# Mutational analysis of a minibinder against a bacterial sugar epimerase

A proline, its rigid ring set where a strand gives way to a loop, marks the site on the bacterial sugar epimerase examined here. The same loop carries a valine and a glutamate, and a second loop runs nearby. All structures were computed, as was every verdict on whether a mutation strengthened, weakened or preserved binding; nothing was measured.

Target sequence: MSGPRLIPGGLHRDARGEVRFVNDFGLEGVDRFYAVSPATVGEVRGWVGHLREAKWFFVTRGVIEVGVVRPKVWGQVSANDEIQRFRLDADHPAILEVPPGHYTGSVARTGGAILLVFSTGKMADAKTDDFRMPSVAWEISE

Starting binder sequence: QVDASSDKEIRRLFESFMKAFKAELRKSKKPKRLYSLEFKIRGNGSSFTFRIKLRIDDEMLSDMTMIMRALFTKRGYSFSYKTKKIQ

The predicted pose of the binder on its target:
Amino acid sequence: MSGPRLIPGGLHRDARGEVRFVNDFGLEGVDRFYAVSPATVGEVRGWVGHLREAKWFFVTRGVIEVGVVRPKVWGQVSANDEIQRFRLDADHPAILEVPPGHYTGSVARTGGAILLVFSTGKMADAKTDDFRMPSVAWEISE
Amino acid sequence: QVDASSDKEIRRLFESFMKAFKAELRKSKKPKRLYSLEFKIRGNGSSFTFRIKLRIDDEMLSDMTMIMRALFTKRGYSFSYKTKKIQ
Repeated sequence: MSGPRLIPGGLHRDARGEVRFVNDFGLEGVDRFYAVSPATVGEVRGWVGHLREAKWFFVTRGVIEVGVVRPKVWGQVSANDEIQRFRLDADHPAILEVPPGHYTGSVARTGGAILLVFSTGKMADAKTDDFRMPSVAWEISE
Repeated sequence: QVDASSDKEIRRLFESFMKAFKAELRKSKKPKRLYSLEFKIRGNGSSFTFRIKLRIDDEMLSDMTMIMRALFTKRGYSFSYKTKKIQ
């Protein structure tokens, strides 16, 4: 099972504004997407896990930190579970790719942050591939 | 000195966890029952017993104890608990 990885992108600015892009992410396999606008800086949103669904995370405004966990035992929290942390910054655009078999949680580090989430899988299968843990399950902040 | 540091850490971890977990618990719409809970946490010469009463559903109770065990054992503390349904 491969782990999460960053797909780097870029940012172009001129008098008309900004363009954020990730040319190496072609949306292959993406079936749906949504946007998250966290209301509270520092509050952990999560944890959500999938065994079949892959996800891609992209911050369009501000800074959001994403924690990714492949637990030792699926559906459980163990003392030796490890968390990988990715800082997604709209000023340094990148896609965070998360394969199936991981839980994810996020925390906004700036006010007004916006996170796009792309995912695989049909909505008919979403009910049986949606695993949740309380936000306290793993610590994004050290 | 080491005992004093461990005392503060255990109290901080328990207090912080309970605050965050109770916020999650308030979102639950499942039927809740009142439980008497006793947590014993030991290590580095420190020994604490926390006794609380909490209205909680069975699934979240299982999550709470599982996560607390991981939280304290990863820091080298022993963790045990007792639960008693008050109804």

The 87-residue binder met the target's Gln76–Ala79 and Met133–Glu139 segments with two helices. Each mutant was built from and compared with the best design so far, called the reference.

## 1. I67V

With I67V, the binder was predicted to bind far worse. Its Ile67, on helix 2, had bridged both target loops by touching Val77, Pro134, Val136 and Ala137. The mutant could not be docked reliably, suggesting that even one missing carbon left this nonpolar patch underfilled.

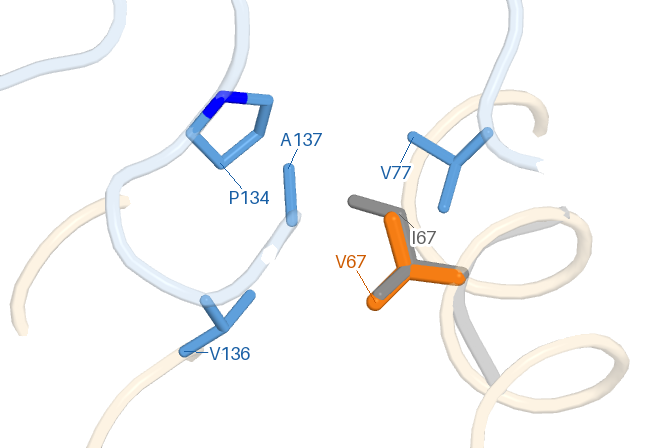
I67V overlaid on the reference pose near Val77, Pro134, Val136 and Ala137, with the old side chain gray, the new one orange and target residues blue. Dashes in these pictures mark polar contacts in a single prediction; only those that persist from model to model count as bonds in the text.

## 2. F17I

The F17I mutant bound more weakly than the reference in the prediction. Phe17, on binder helix 1, had rested against target Val136, which the shorter isoleucine did not steadily reach. Binder Ala20 picked up that contact, but Glu24 and Asp63 lost their hold on the target, implying a small rearrangement.

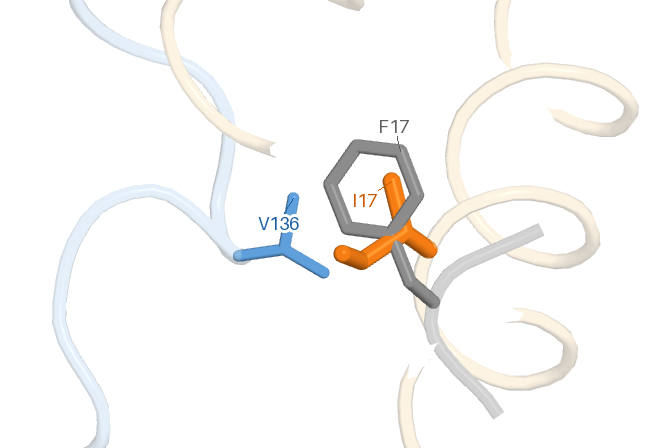
F17I beside target Val136.

## 3. K74E

The modelled interface with K74E was far worse than that of the reference. Lys74, on binder helix 2, had touched target Ala79 and formed a salt bridge with Glu139. No dependable pose remained, plausibly because two negative charges now faced each other.

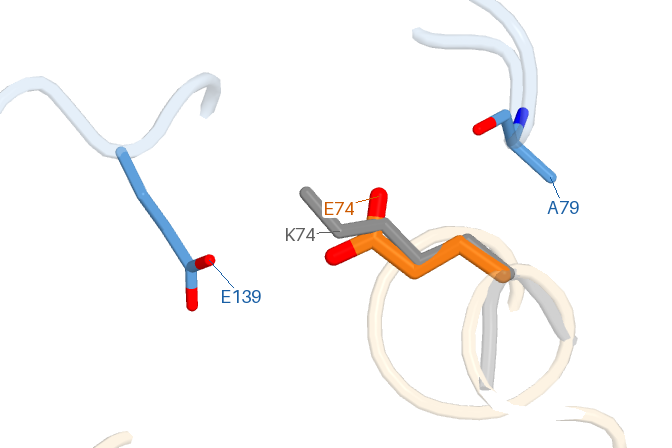
K74E overlaid on the reference pose near target Ala79 and Glu139.

## 4. I67L, L71Y and K74E

Incorporating I67L, L71Y and K74E was predicted to reduce affinity sharply. These helix 2 mutations reshaped the side chain bridging the loops, enlarged one that grazed target Glu139 and repeated the charge reversal. Docking became uncertain, but K74E had done as much alone, so the other two could not be judged.

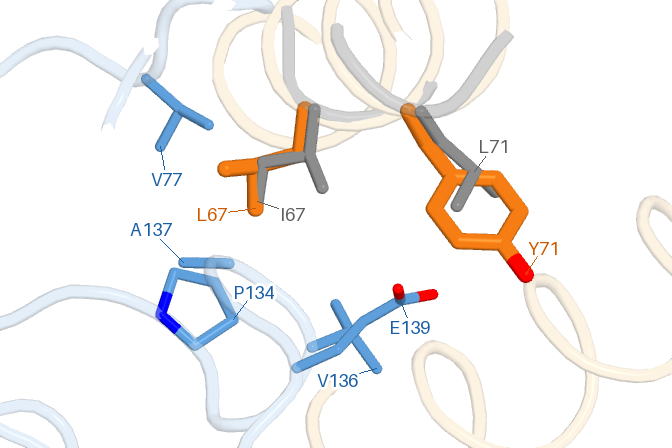
I67L and L71Y overlaid on the reference pose near target Val77, Pro134, Val136, Ala137 and Glu139.

## 5. E24N, M66A and A70S

As for E24N, M66A and A70S together, computed binding ended up far worse. The binder's Glu24 had touched target Pro134 and hydrogen-bonded to Ser135, its Met66 had covered Gln76, Val77 and Met133, and its Ala70 had met Val77 and Ser78. No convincing complex emerged, and the loss could not be assigned to one mutation.

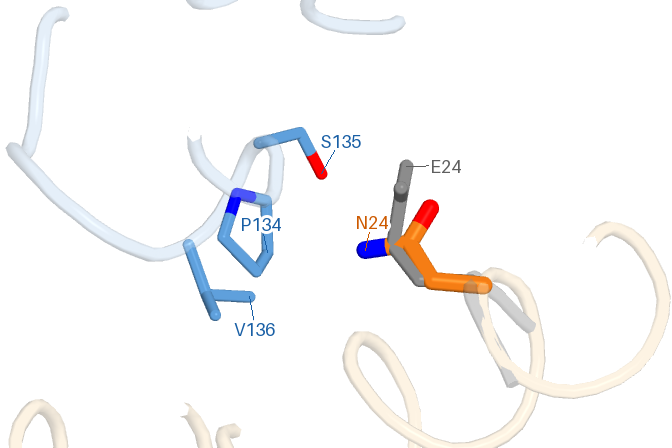
E24N overlaid on the reference pose near target Pro134, Ser135 and Val136.

## 6. A70S and L71F

The mutant carrying A70S and L71F was predicted to bind much more weakly than the reference, with no trustworthy pose. Serine added a hydroxyl where the binder's methyl had met target Val77 and Ser78, and phenylalanine added bulk near Glu139. This comparison alone could not separate the two.

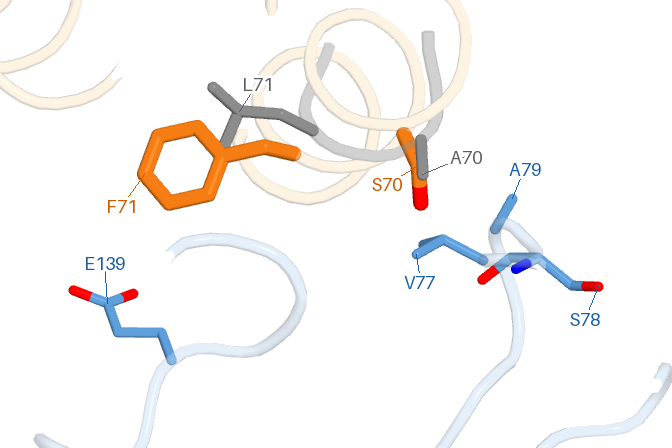
A70S and L71F near target Val77, Ser78, Ala79 and Glu139.

## 7. I67M

The predicted interface with I67M was far poorer than the reference's. Binder Ile67 had fitted against target Val77, Pro134, Val136 and Ala137, whereas methionine gave no reliable placement. Taken with the valine result, this suggested that isoleucine's particular size and branching mattered beyond its hydrophobicity.

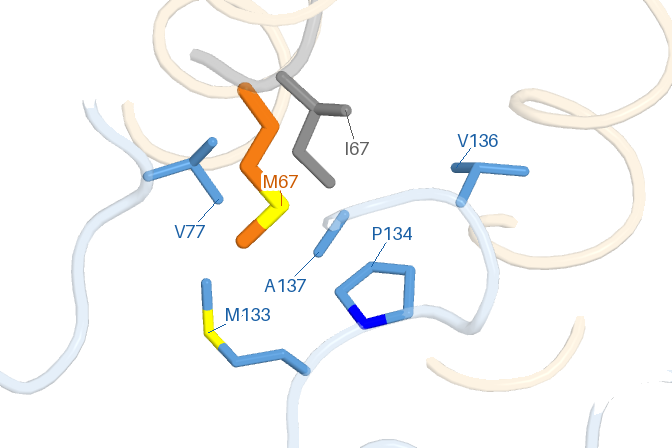
I67M near target Val77, Met133, Pro134, Val136 and Ala137.

## 8. L71F

Incorporating L71F alone raised predicted affinity, and this mutant became the reference. Old and new side chains both merely grazed target Glu139, so the contacts did not explain the gain. The result did implicate A70S in mutant 6, where a hydroxyl may have been hard to accommodate against target Val77.

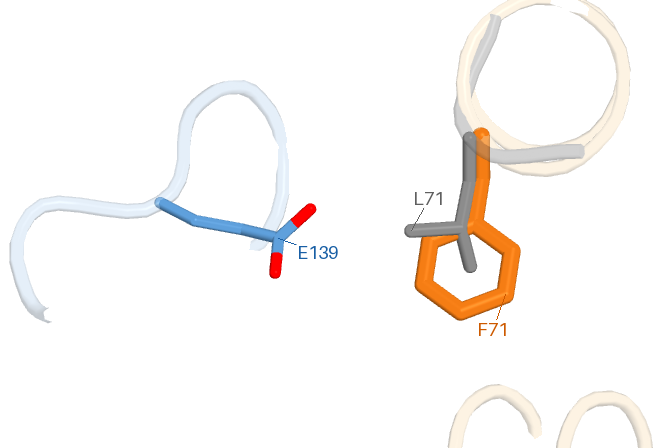
L71F beside target Glu139.

## 9. A20F, D63N and A70Q

With A20F, D63N and A70Q, the binder was expected to bind far worse and had no credible pose. Two binder alanines, near target Val136 and Val77 respectively, grew much larger, while Asp63, beside target Pro134, lost its charge. Crowding was a possible cause, though no mutation was isolated.

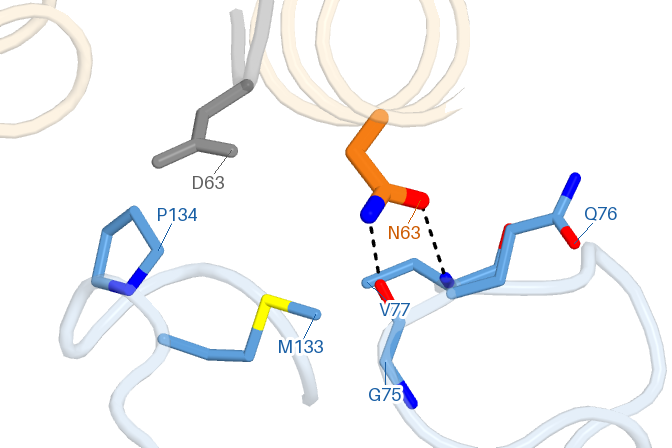
D63N near target Gly75, Gln76, Val77, Met133 and Pro134.

## 10. M66Q

Against the reference, the M66Q mutant bound more weakly in the model. Binder Met66 had lain against target Gln76, Val77 and Met133. Glutamine kept the first contact and hydrogen-bonded to the Val77 backbone, while binder Ala70 reached Ala79, but these gains apparently did not repay the lost nonpolar packing.

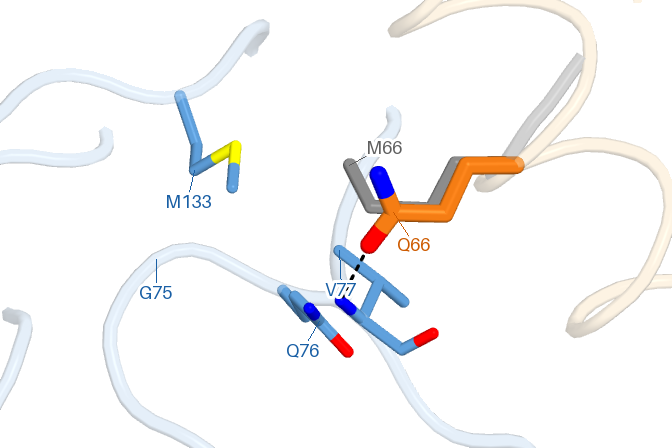
M66Q near target Gly75, Gln76, Val77 and Met133.

## 11. E24F, L37V and K74R

The computed interface with E24F, L37V and K74R was better than the reference's, and all three were carried forward. Binder Phe24 gave up the hydrogen bond to target Ser135 and spread across Arg132, Met133 and Pro134. Binder Arg74 still touched Ala79 but exchanged the Glu139 salt bridge for hydrogen bonds to the backbone of Val136 and Ala137. Position 37, on a binder strand, had no steady target contact before or after.

Elsewhere, the binder's Ala20 and Phe71 settled onto Val136 and its Ala70 onto Ala79, while Asp63 left Pro134 and Met66 left Met133. Both the broad aromatic ring and arginine's several hydrogen-bond donors could have helped, but neither was tested alone.

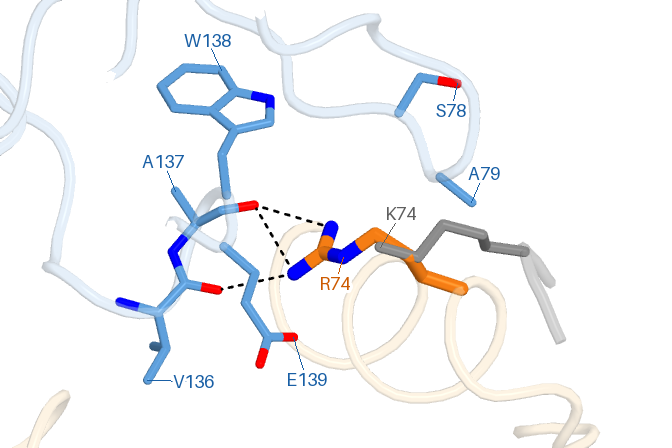
K74R near target Ser78, Ala79 and Val136 through Glu139.

## 12. A20V

Incorporating A20V was predicted to lower affinity greatly. Binder Ala20 had sat against target Val136, whereas Val20 touched Pro100 and Thr120 in a different pose. The original arrangement probably lacked room for a larger side chain, which would also fit mutant 9.

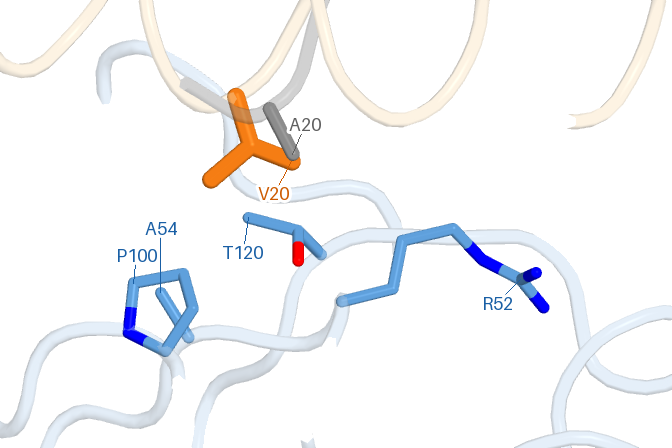
A20V near target Arg52, Ala54, Pro100 and Thr120, with the old binder overlaid on the new pose.

## 13. G45K

As for G45K, the binder was predicted to bind about as well as before, and the mutation was not kept. Neither residue at this binder loop position made steady contact with the target. Binder Arg75 gained packing against target Glu139, without evident benefit.

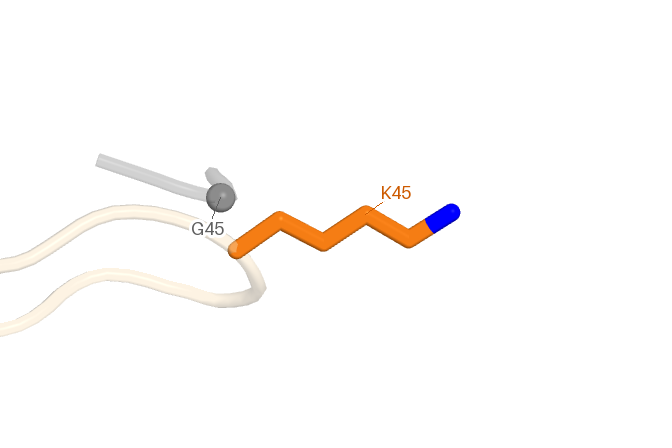
G45K, with no target residue close enough to be drawn.

## 14. K8A, F17A and M66Q

The mutant combining K8A, F17A and M66Q had much weaker modelled binding than the reference. Binder position 8 lay clear of the interface, and Ala17 only brushed the target's Val136, which phenylalanine had covered. Gln66 again traded packing on target Val77 for a backbone hydrogen bond, so nonpolar contact diminished on both helices.

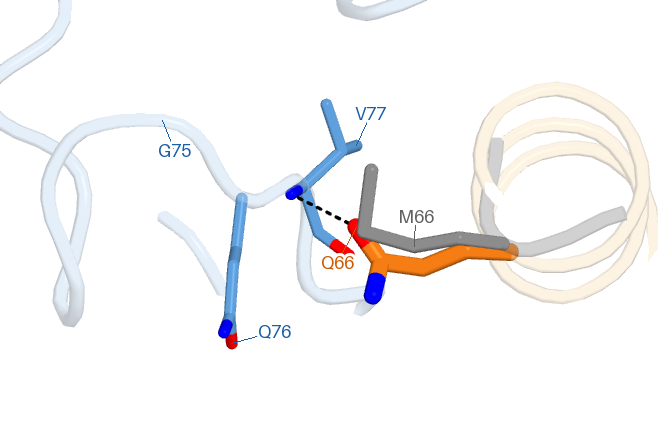
M66Q near target Gly75, Gln76 and Val77.

## 15. F17M

The predicted interface with F17M was far worse than that of the reference. Binder Phe17 had packed against target Val136, and with methionine the binder could not be placed with any certainty. Like isoleucine, this flexible chain seemed a poor substitute for a flat, rigid ring.

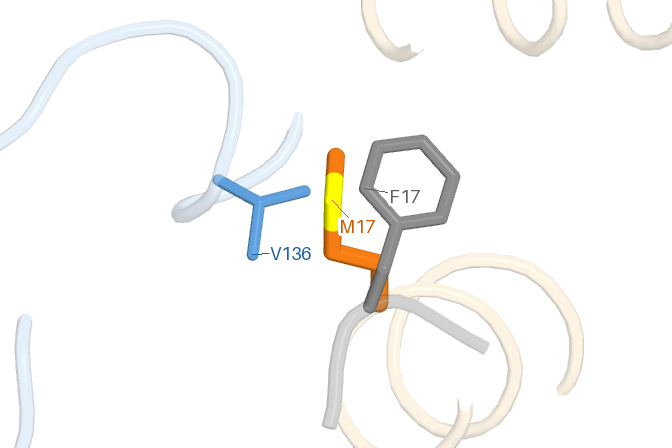
F17M overlaid on the reference pose beside target Val136.

## 16. F17A and M66Q

Incorporating F17A and M66Q cut predicted affinity sharply. As in mutant 14, binder Ala17 scarcely reached target Val136, and Gln66 hydrogen-bonded to Val77 instead of packing on it. K8A was therefore not needed for a large loss. M66Q alone had cost less, hinting that F17A contributed, although that comparison used an earlier reference.

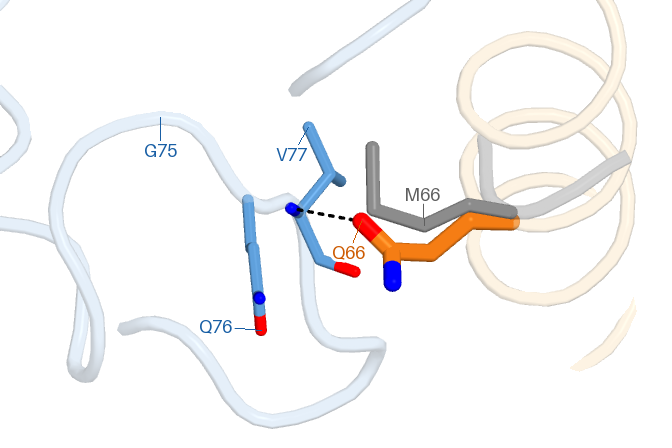
M66Q beside target Gly75, Gln76 and Val77.

## 17. R26A and D63M

With R26A and D63M, the binder was predicted to bind better, and both mutations were kept. Binder position 26, on helix 1, made no steady target contact in either form. Asp63 had none in the reference, but Met63 reached target Met133. This nonpolar pairing was a plausible source of the gain, though it was not separated from R26A.

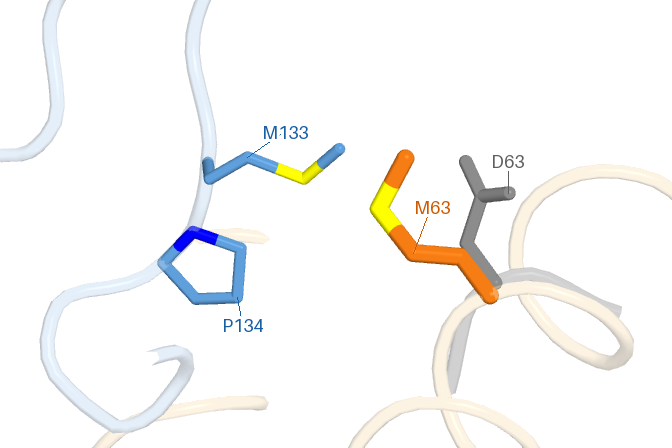
D63M near target Met133 and Pro134.

## What the target wants from a binder

Mutant 17 was the best design overall, carrying E24F, R26A, L37V, D63M, L71F and K74R. Its interface was modelled with confidence, and its predicted binding far exceeded that of the start.

Final binder sequence: QVDASSDKEIRRLFESFMKAFKAFLAKSKKPKRLYSVEFKIRGNGSSFTFRIKLRIDDEMLSMMTMIMRAFFTRRGYSFSYKTKKIQ

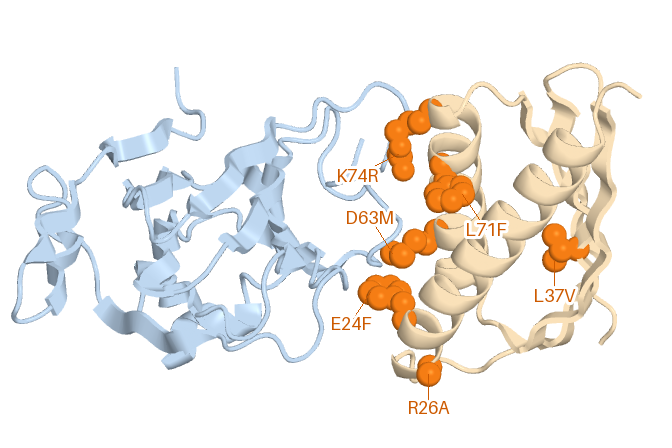
The final complex, with the target pale blue, the binder pale orange and side chains differing from the start shown as orange spheres.

The predictions favored a closely fitted nonpolar center, with binder Ile67 spanning target Val77, Pro134, Val136 and Ala137, and Met66 against Gln76 and Val77. Around it they favored aromatic rings, with binder Phe17 and Phe71 on Val136. The final design also placed Phe21 on Pro134, Phe24 across Arg132 to Pro134 and Met63 on Met133, although none of these three was tested singly.

Alanine was preferred at binder positions 20 and 70, where space appeared tight. Positive charge suited the edge by target Glu139: in the final model, binder Arg74 and Arg75 both formed salt bridges to it, and Arg74 also hydrogen-bonded to the loop backbone.

The predictions argued against reshaping binder Ile67, removing the ring at 17, enlarging Ala20, placing polar side chains at 66 or 70, and putting a negative charge at 74.